Editing a Nanobody Against Ribosomal Protein uL29

The target is large ribosomal subunit protein uL29 from Katanobacteria: MELKEIRNKSIEELNETVKDLKKQIEDSMEGIILGKDKNLRKVRAIRKDLARVLTVKNEQEKENSIVKNEEESE

The starting binder is a nanobody, numbered sequentially along its chain: QVQLVESGGGLVQTGDSLRLSCAASGRTSSLFGMGWFRQAPGKERELVAAIIVTFDFAYYADFAKGRFTISRDNAKNMLYLRMSSLKPEDTAVYYCAAADEQGNLTNPENYDYWGQGTQVTVSS

This is the structural model for those sequences.
Amino acid sequence: MELKEIRNKSIEELNETVKDLKKQIEDSMEGIILGKDKNLRKVRAIRKDLARVLTVKNEQEKENSIVKNEEESE
Amino acid sequence: QVQLVESGGGLVQTGDSLRLSCAASGRTSSLFGMGWFRQAPGKERELVAAIIVTFDFAYYADFAKGRFTISRDNAKNMLYLRMSSLKPEDTAVYYCAAADEQGNLTNPENYDYWGQGTQVTVSS
Repeated sequence: MELKEIRNKSIEELNETVKDLKKQIEDSMEGIILGKDKNLRKVRAIRKDLARVLTVKNEQEKENSIVKNEEESE
Repeated sequence: QVQLVESGGGLVQTGDSLRLSCAASGRTSSLFGMGWFRQAPGKERELVAAIIVTFDFAYYADFAKGRFTISRDNAKNMLYLRMSSLKPEDTAVYYCAAADEQGNLTNPENYDYWGQGTQVTVSS
């Protein structure tokens, strides 16, 4: 998942993406514990995507706070 | 090539808490997983909890969820099992185990190294 694609998402879309990625990680790790899945590289990739999504979400929350404060000052 | 030594077992009352410890030594840097198993008289050895060493992800048997916590201290090569709200049916010998290779961590046959076991007895 590219950073630009993530940056085009709304806050609502980012929240859903976080939930989906967390679920994918949990399901994959359980599969690895149970011996149903061997693909640790996939889990590492999903965790990397989750970190990127969380970074963008934090940036948007900061930007929304800045815009809101500027509107109030005017 | 990995040695495991359990400690912390004993006789406790229903409702008590107890922490089991497992000291690991030897070639521990290549382990895939570690876990706690228990065996009550007349029963087969069963999983209590397992952890994948590199991902800090824990898996619990249904009877352990909400009452037991597995944790690992990588710097000290220690594995822990904190047990709370203990019941007489938790009475068993508890074993620390470690696996070199990826596999089903709920299956005792996939573990290469075992401790001696520590007895936990929960009186009513």

All structures here, and all verdicts on whether an edit helps, harms or preserves binding, are computed rather than measured.

Problem: If you tried F32G/N104T/L105V in the binder, what outcome for binding would you anticipate?

Solution: A large predicted decline. In the starting binder, Phe32 of the CDR1 loop rests against target Ile32, while Asn104 and Leu105 of CDR3 hydrogen-bond to the target backbone at Leu34 and Ile33. The candidate cannot be placed reliably, and the blame cannot be divided among its edits. The parent sequence, meaning the best design so far, stays unchanged.

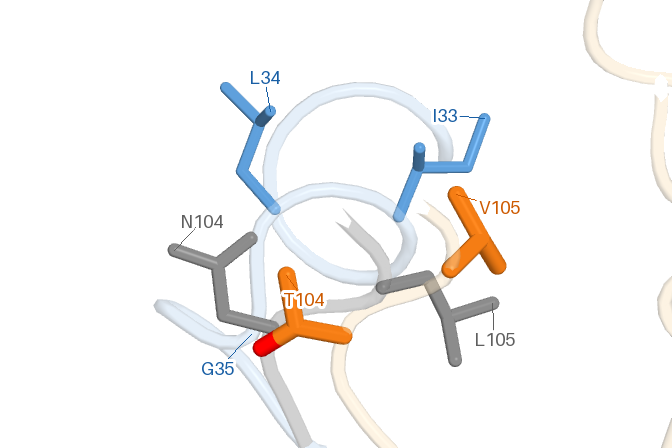
N104T and L105V near target Ile33, Leu34 and Gly35, with old side chains gray, new ones orange and target residues blue. Each close-up shows one of several predicted models, with close polar atoms joined by dashes; the text counts only contacts that most of the models share.

Problem: Tell me if I52Y compromises binding.

Solution: Yes, predicted binding is compromised. Binder Ile52, in CDR2, nestles against target Met29, Ile32 and Ile33. With tyrosine there is no trustworthy pose, perhaps because this nonpolar patch has trouble accommodating a bulky ring. Isoleucine stays.

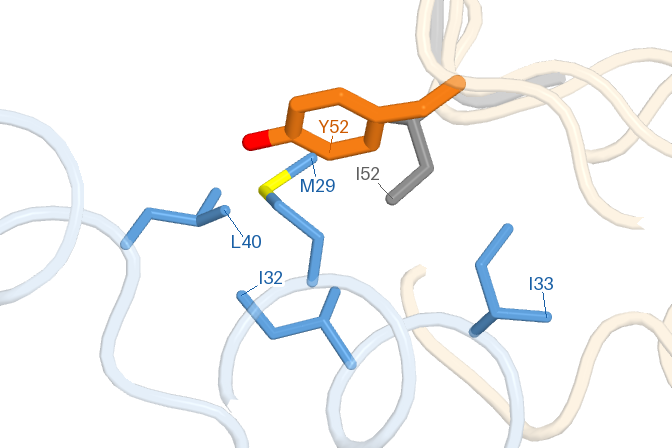
I52Y laid onto the parent's pose, beside target Met29, Ile32, Ile33 and Leu40.

Problem: Is the F32N/I52V/F55W variant going to bind the target worse?

Solution: Yes, it is predicted to be worse. Besides altering binder Phe32 and Ile52, it enlarges CDR2's Phe55, which lies against target Met29, Leu40, Val43, Arg44 and Arg47. The resulting placement is too uncertain to single out a cause, and the edits are dropped.

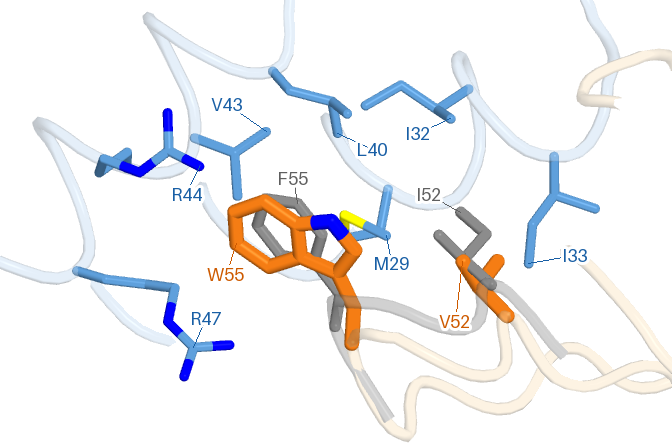
F55W and I52V with target Met29, Ile32, Ile33, Leu40, Val43, Arg44 and Arg47.

Problem: If the parent sequence acquires A58P, which direction would binding move?

Solution: Upward, the prediction says. Binder Ala58, in CDR2, has no consistent contact, and proline only grazes target Ile33, so contacts explain little. Proline restricts the backbone and may steady the neighboring binder residues Phe57 and Tyr59. A58P enters the parent sequence.

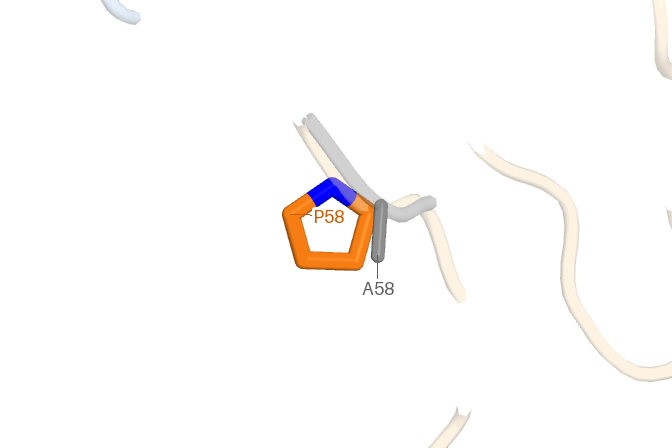
A58P, with no target residue close enough to be drawn.

Problem: For the Y59G variant, indicate the direction of any change in binding.

Solution: Downward: modelled binding deteriorates. Binder Tyr59, in CDR2, meets target Glu30, Ile33 and Leu34. Glycine leaves no side chain to cover them, which plausibly explains why no clear pose emerges. Tyrosine is kept.

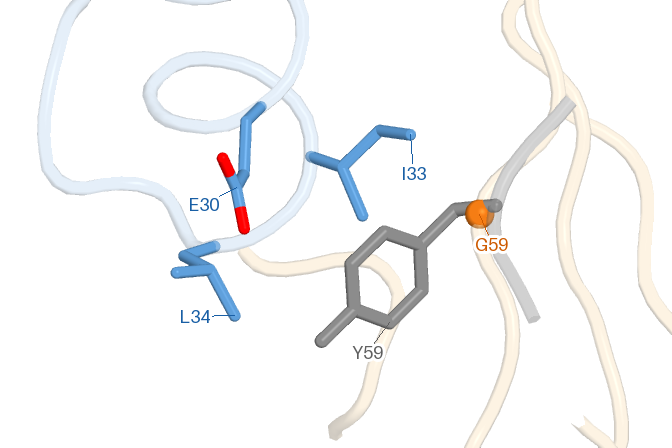
Y59G beside target Glu30, Ile33 and Leu34.

Problem: If I52R/G103Y/L105I were made, would binding suffer?

Solution: Yes, it is expected to suffer greatly. Binder position 52 brings a charge to target Ile32 and Ile33, CDR3's Gly103 gains a ring where it skims those residues and Gly35, and Leu105 changes shape beside target Ile33. Any of these could interfere, but the binding arrangement is unresolved. None is kept.

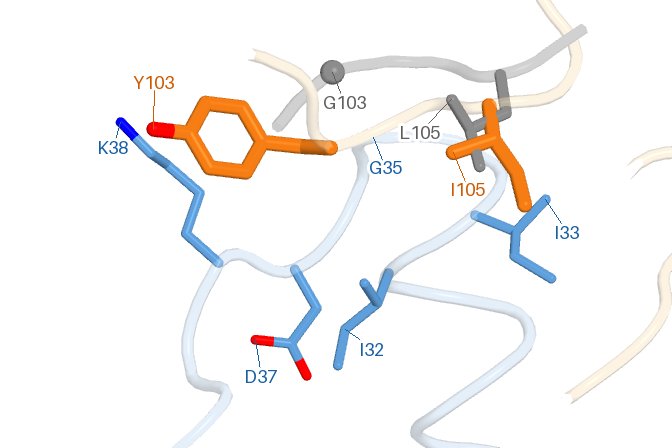
G103Y and L105I laid onto the parent's pose, near target Ile32, Ile33, Gly35, Asp37 and Lys38.

Problem: If you tried P58V, what would you anticipate for binding?

Solution: A predicted decline. Binder Pro58 brushes target Ile33, whereas valine makes no lasting contact. Since proline outperforms both alanine and valine, backbone shape probably matters more here than nonpolar bulk. Proline remains.

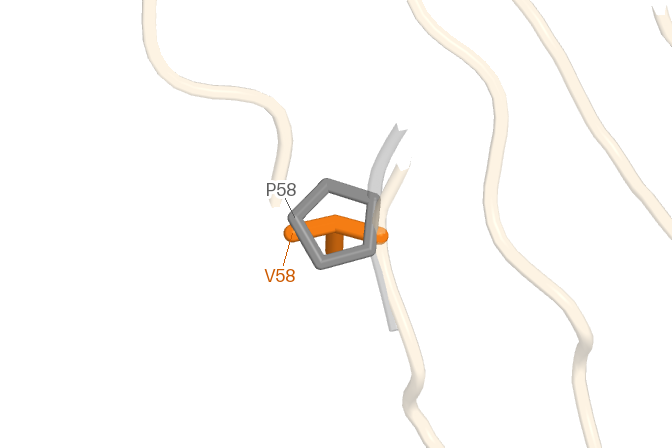
P58V, with no target residue near enough to appear.

Problem: Tell me if N104W compromises binding.

Solution: Yes, the computed binding is weaker. Like asparagine, binder Trp104 touches target Leu34 and hydrogen-bonds to its backbone, and it also reaches Gly35. Binder Gln102 gains contact with target Leu40 but loses its hydrogen bond to the Asp37 backbone, and binder Phe32 leaves target Ile32. The large ring seems to disturb more than it adds, so asparagine stays.

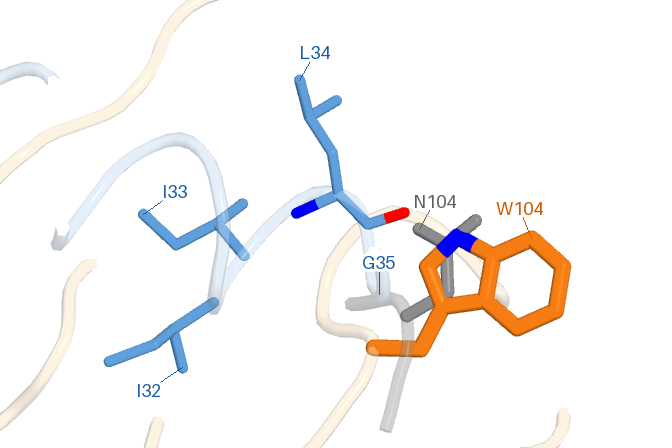
N104W with target Ile32, Ile33, Leu34 and Gly35.

Problem: Is the F57P/L105F/T106I variant going to bind worse?

Solution: Yes, worse in the prediction. In the parent sequence, Phe57 covers target Glu26, Met29 and Ile33, Leu105 lies against Ile33, and Thr106 lightly touches Ile33 and Leu34. The edits thus converge on target Ile33, but without a dependable pose their effects cannot be separated. All are discarded.

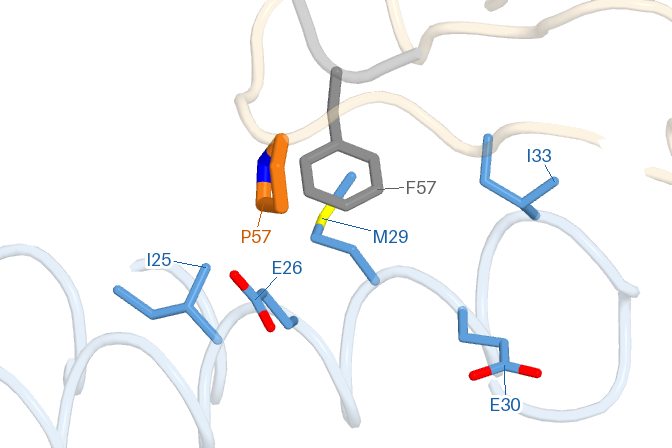
F57P near target Ile25, Glu26, Met29, Glu30 and Ile33.

Problem: Supposing the parent sequence acquires F55G, which way would binding move?

Solution: Downward, according to the model. Binder Phe55 spans target Met29, Leu40, Val43, Arg44 and Arg47, and a ring suits both nonpolar side chains and the long stems of arginines. Glycine removes that surface and leaves the placement uncertain, suggesting that the ring is an anchor. It is retained.

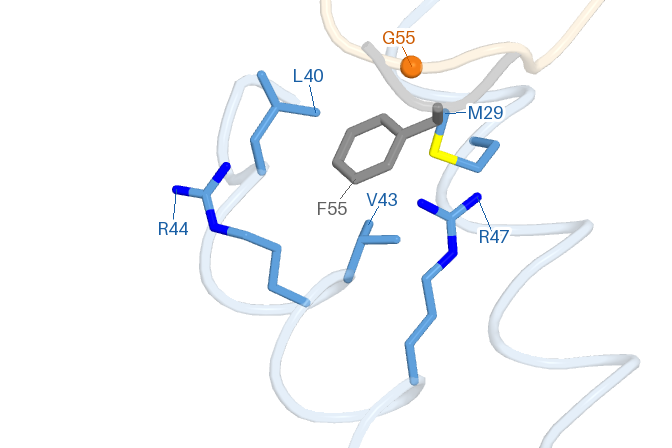
F55G facing target Met29, Leu40, Val43, Arg44 and Arg47.

Problem: For the T54E variant, indicate the direction of any change in binding.

Solution: Upward: predicted binding improves. Binder Thr54, in CDR2, has no regular partner, but the longer, negatively charged glutamate lies against target Arg44 and forms a salt bridge with it. That pairing apparently outweighs binder Phe57 losing touch with target Ile33. T54E is carried forward.

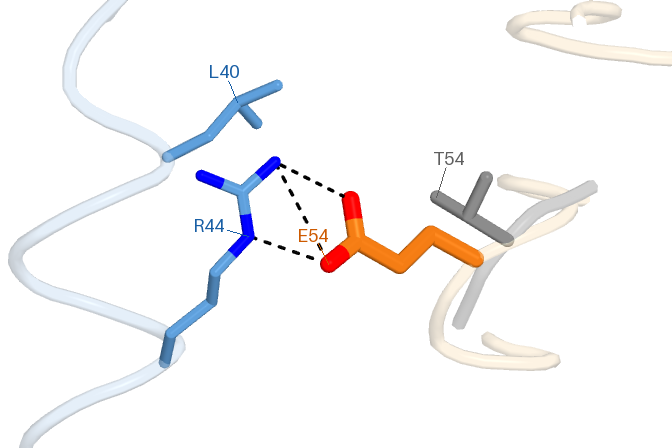
T54E with target Leu40 and Arg44.

Problem: If Y59P were made, would binding suffer?

Solution: Yes, severely, by the prediction. Binder Tyr59 now covers target Ile33 and Leu34, while proline holds no stable contact, and binder Phe57 also loses target Met29. As with glycine, the missing aromatic surface is a likely cause, and a second consecutive proline may distort the loop. Tyrosine stays.

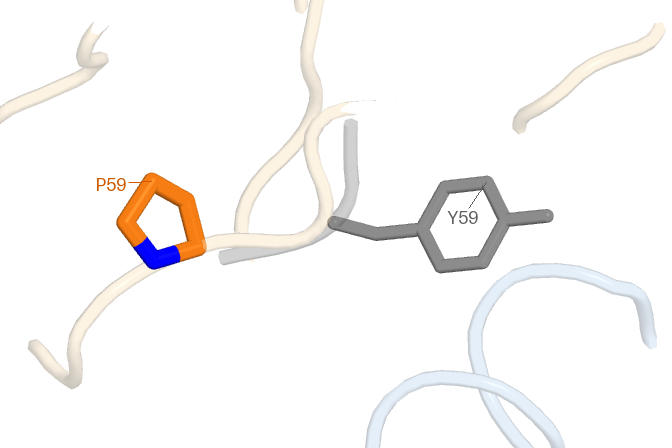
Y59P with the old binder laid onto the new pose and no target residue close enough to be drawn.

Problem: If you tried I52W/F55V/N104K, what outcome would you anticipate?

Solution: A steep drop in computed binding. Binder Trp52 keeps isoleucine's partners. Binder Val55 gains a backbone hydrogen bond to target Arg47 but loses Met29, and Lys104 still touches target Leu34 without hydrogen-bonding to it. Elsewhere, binder Phe57 reaches target Ile25, but Phe32, Tyr59 and Gln102 part from target Ile32, Leu34 and Lys38, respectively. These scattered losses suggest a poorer overall fit, and the set is rejected.

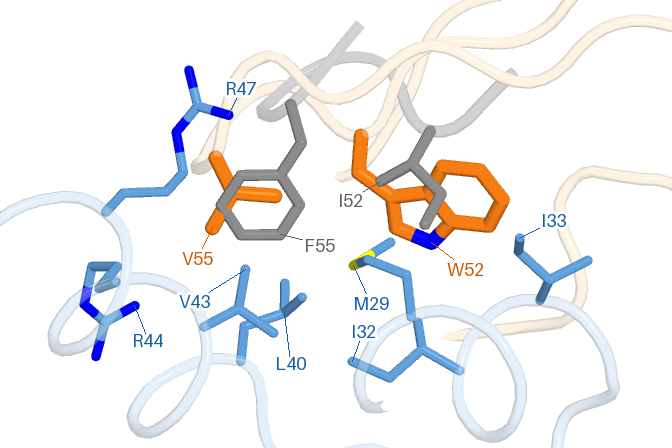
F55V and I52W among target Met29, Ile32, Ile33, Leu40, Val43, Arg44 and Arg47.

Problem: Tell me if F57I compromises binding.

Solution: Yes, it is expected to. Binder Phe57 touches target Glu26 and Met29, but isoleucine reaches only Met29, and binder Tyr59 slips off target Leu34. A flat ring appears to cover this helix better than a shorter branched chain. The parent sequence is unchanged.

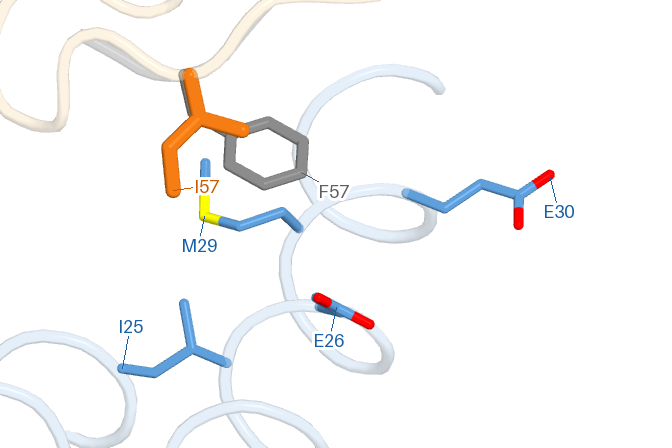
F57I beside target Ile25, Glu26, Met29 and Glu30.

Problem: Is the F55Y/F57S/Y59L variant going to bind worse?

Solution: Yes, it is modelled as far worse. The binder gains a hydroxyl at position 55, by target Leu40 and Val43, and loses the rings at 57 and 59, over target Met29 and Ile33. No convincing pose results. Ring loss fits the earlier single edits, though the hydroxyl's own effect is unknown. Nothing is carried forward.

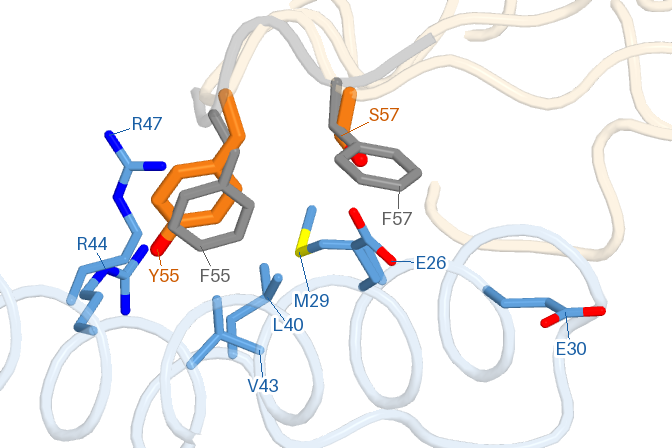
F55Y and F57S with target Glu26, Met29, Glu30, Leu40, Val43, Arg44 and Arg47.

Problem: Imagine the parent sequence acquires I52V/F57Y/D100V: which direction would binding move?

Solution: Upward, as computed. Binder Val52 keeps target Met29 and Ile33 while giving up Ile32. Binder Tyr57 keeps target Met29 and trades Glu26 for Ile25 and Ile33, a more nonpolar footing. CDR3 position 100 has no persistent contact before or after. The ring's new seat may help, but no edit can be credited alone. All three join the parent sequence.

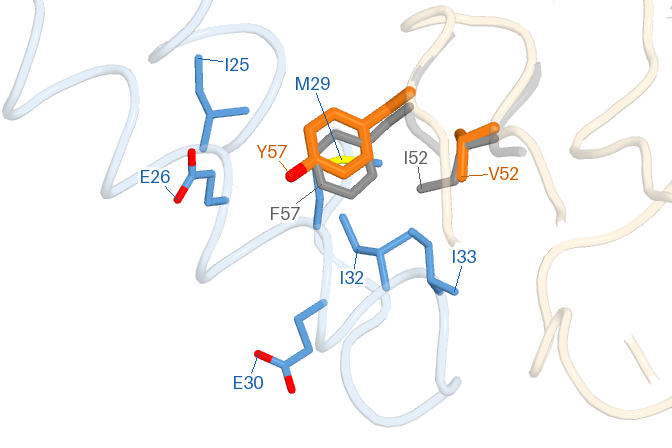
F57Y and I52V near target Ile25, Glu26, Met29, Glu30, Ile32 and Ile33.

Problem: For the Y57I variant, indicate the direction of any change in binding.

Solution: Downward: predicted binding weakens. Binder Tyr57 stretches across target Ile25, Met29 and Ile33, whereas isoleucine again touches only Met29. This strengthens the inference that the position needs an aromatic ring's reach. Tyrosine is kept.

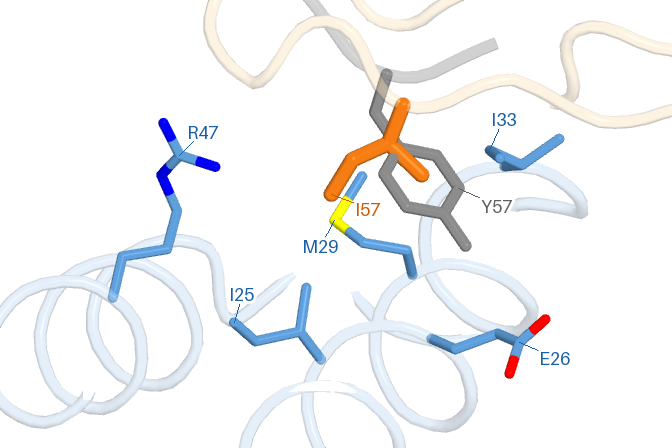
Y57I with target Ile25, Glu26, Met29, Ile33 and Arg47.

Problem: If S29D/E101R/N107L were made, would binding suffer?

Solution: No, it is predicted to hold about steady. Binder position 29 in CDR1 and positions 101 and 107 in CDR3 make no sustained target contact before or after, which probably explains why even a charge reversal is tolerated. The parent sequence stays as it is.

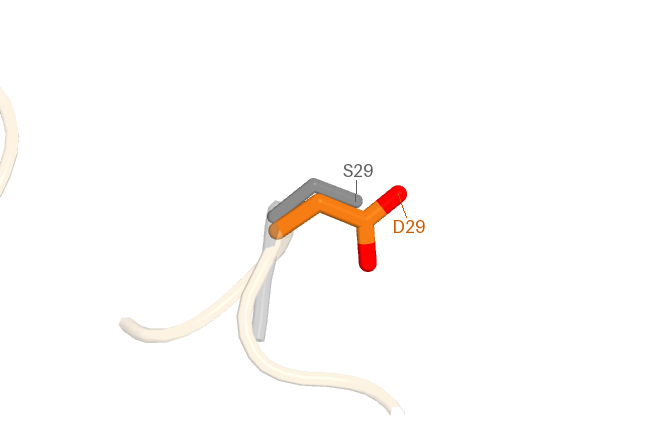
S29D, with no target residue within drawing range.

The best design overall carries I52V/T54E/F57Y/A58P/D100V. Its predicted binding is far better than the starting binder's, with moderate confidence in the modelled interface.

Its sequence is: QVQLVESGGGLVQTGDSLRLSCAASGRTSSLFGMGWFRQAPGKERELVAAIVVEFDYPYYADFAKGRFTISRDNAKNMLYLRMSSLKPEDTAVYYCAAAVEQGNLTNPENYDYWGQGTQVTVSS

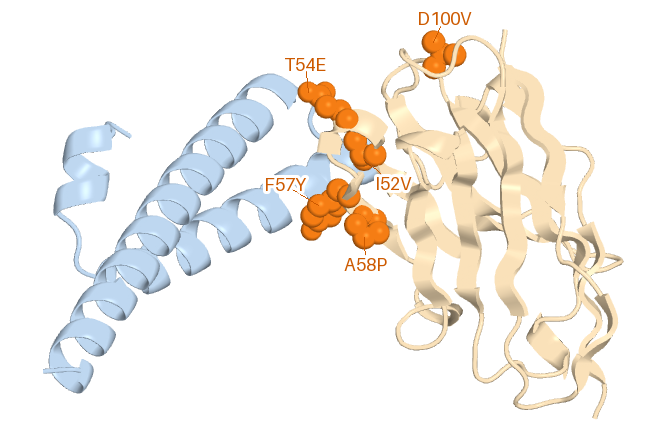
The whole final complex, with the target pale blue, the binder pale orange and side chains that differ from the start shown as orange spheres.

Against this target, the predictions favor a CDR2 that lays aromatic rings on the helices: binder Phe55 on target Met29, Leu40, Val43 and the arginine stems, Tyr57 across Ile25, Met29 and Ile33, and Tyr59 on Ile33. They also favor a compact nonpolar side chain at binder position 52, glutamate at 54 to pair with target Arg44, and proline at 58.

The rest of the modelled interface comes from binder Phe32 on target Ile32 and from Gln102, Asn104 and Leu105, which hydrogen-bond to the target backbone at Asp37, Leu34 and Ile33, respectively. These are best preserved, though only Asn104 is tested alone. The predictions disfavor removing the rings at binder positions 55, 57 or 59, and placing bulky side chains at 52 or 104.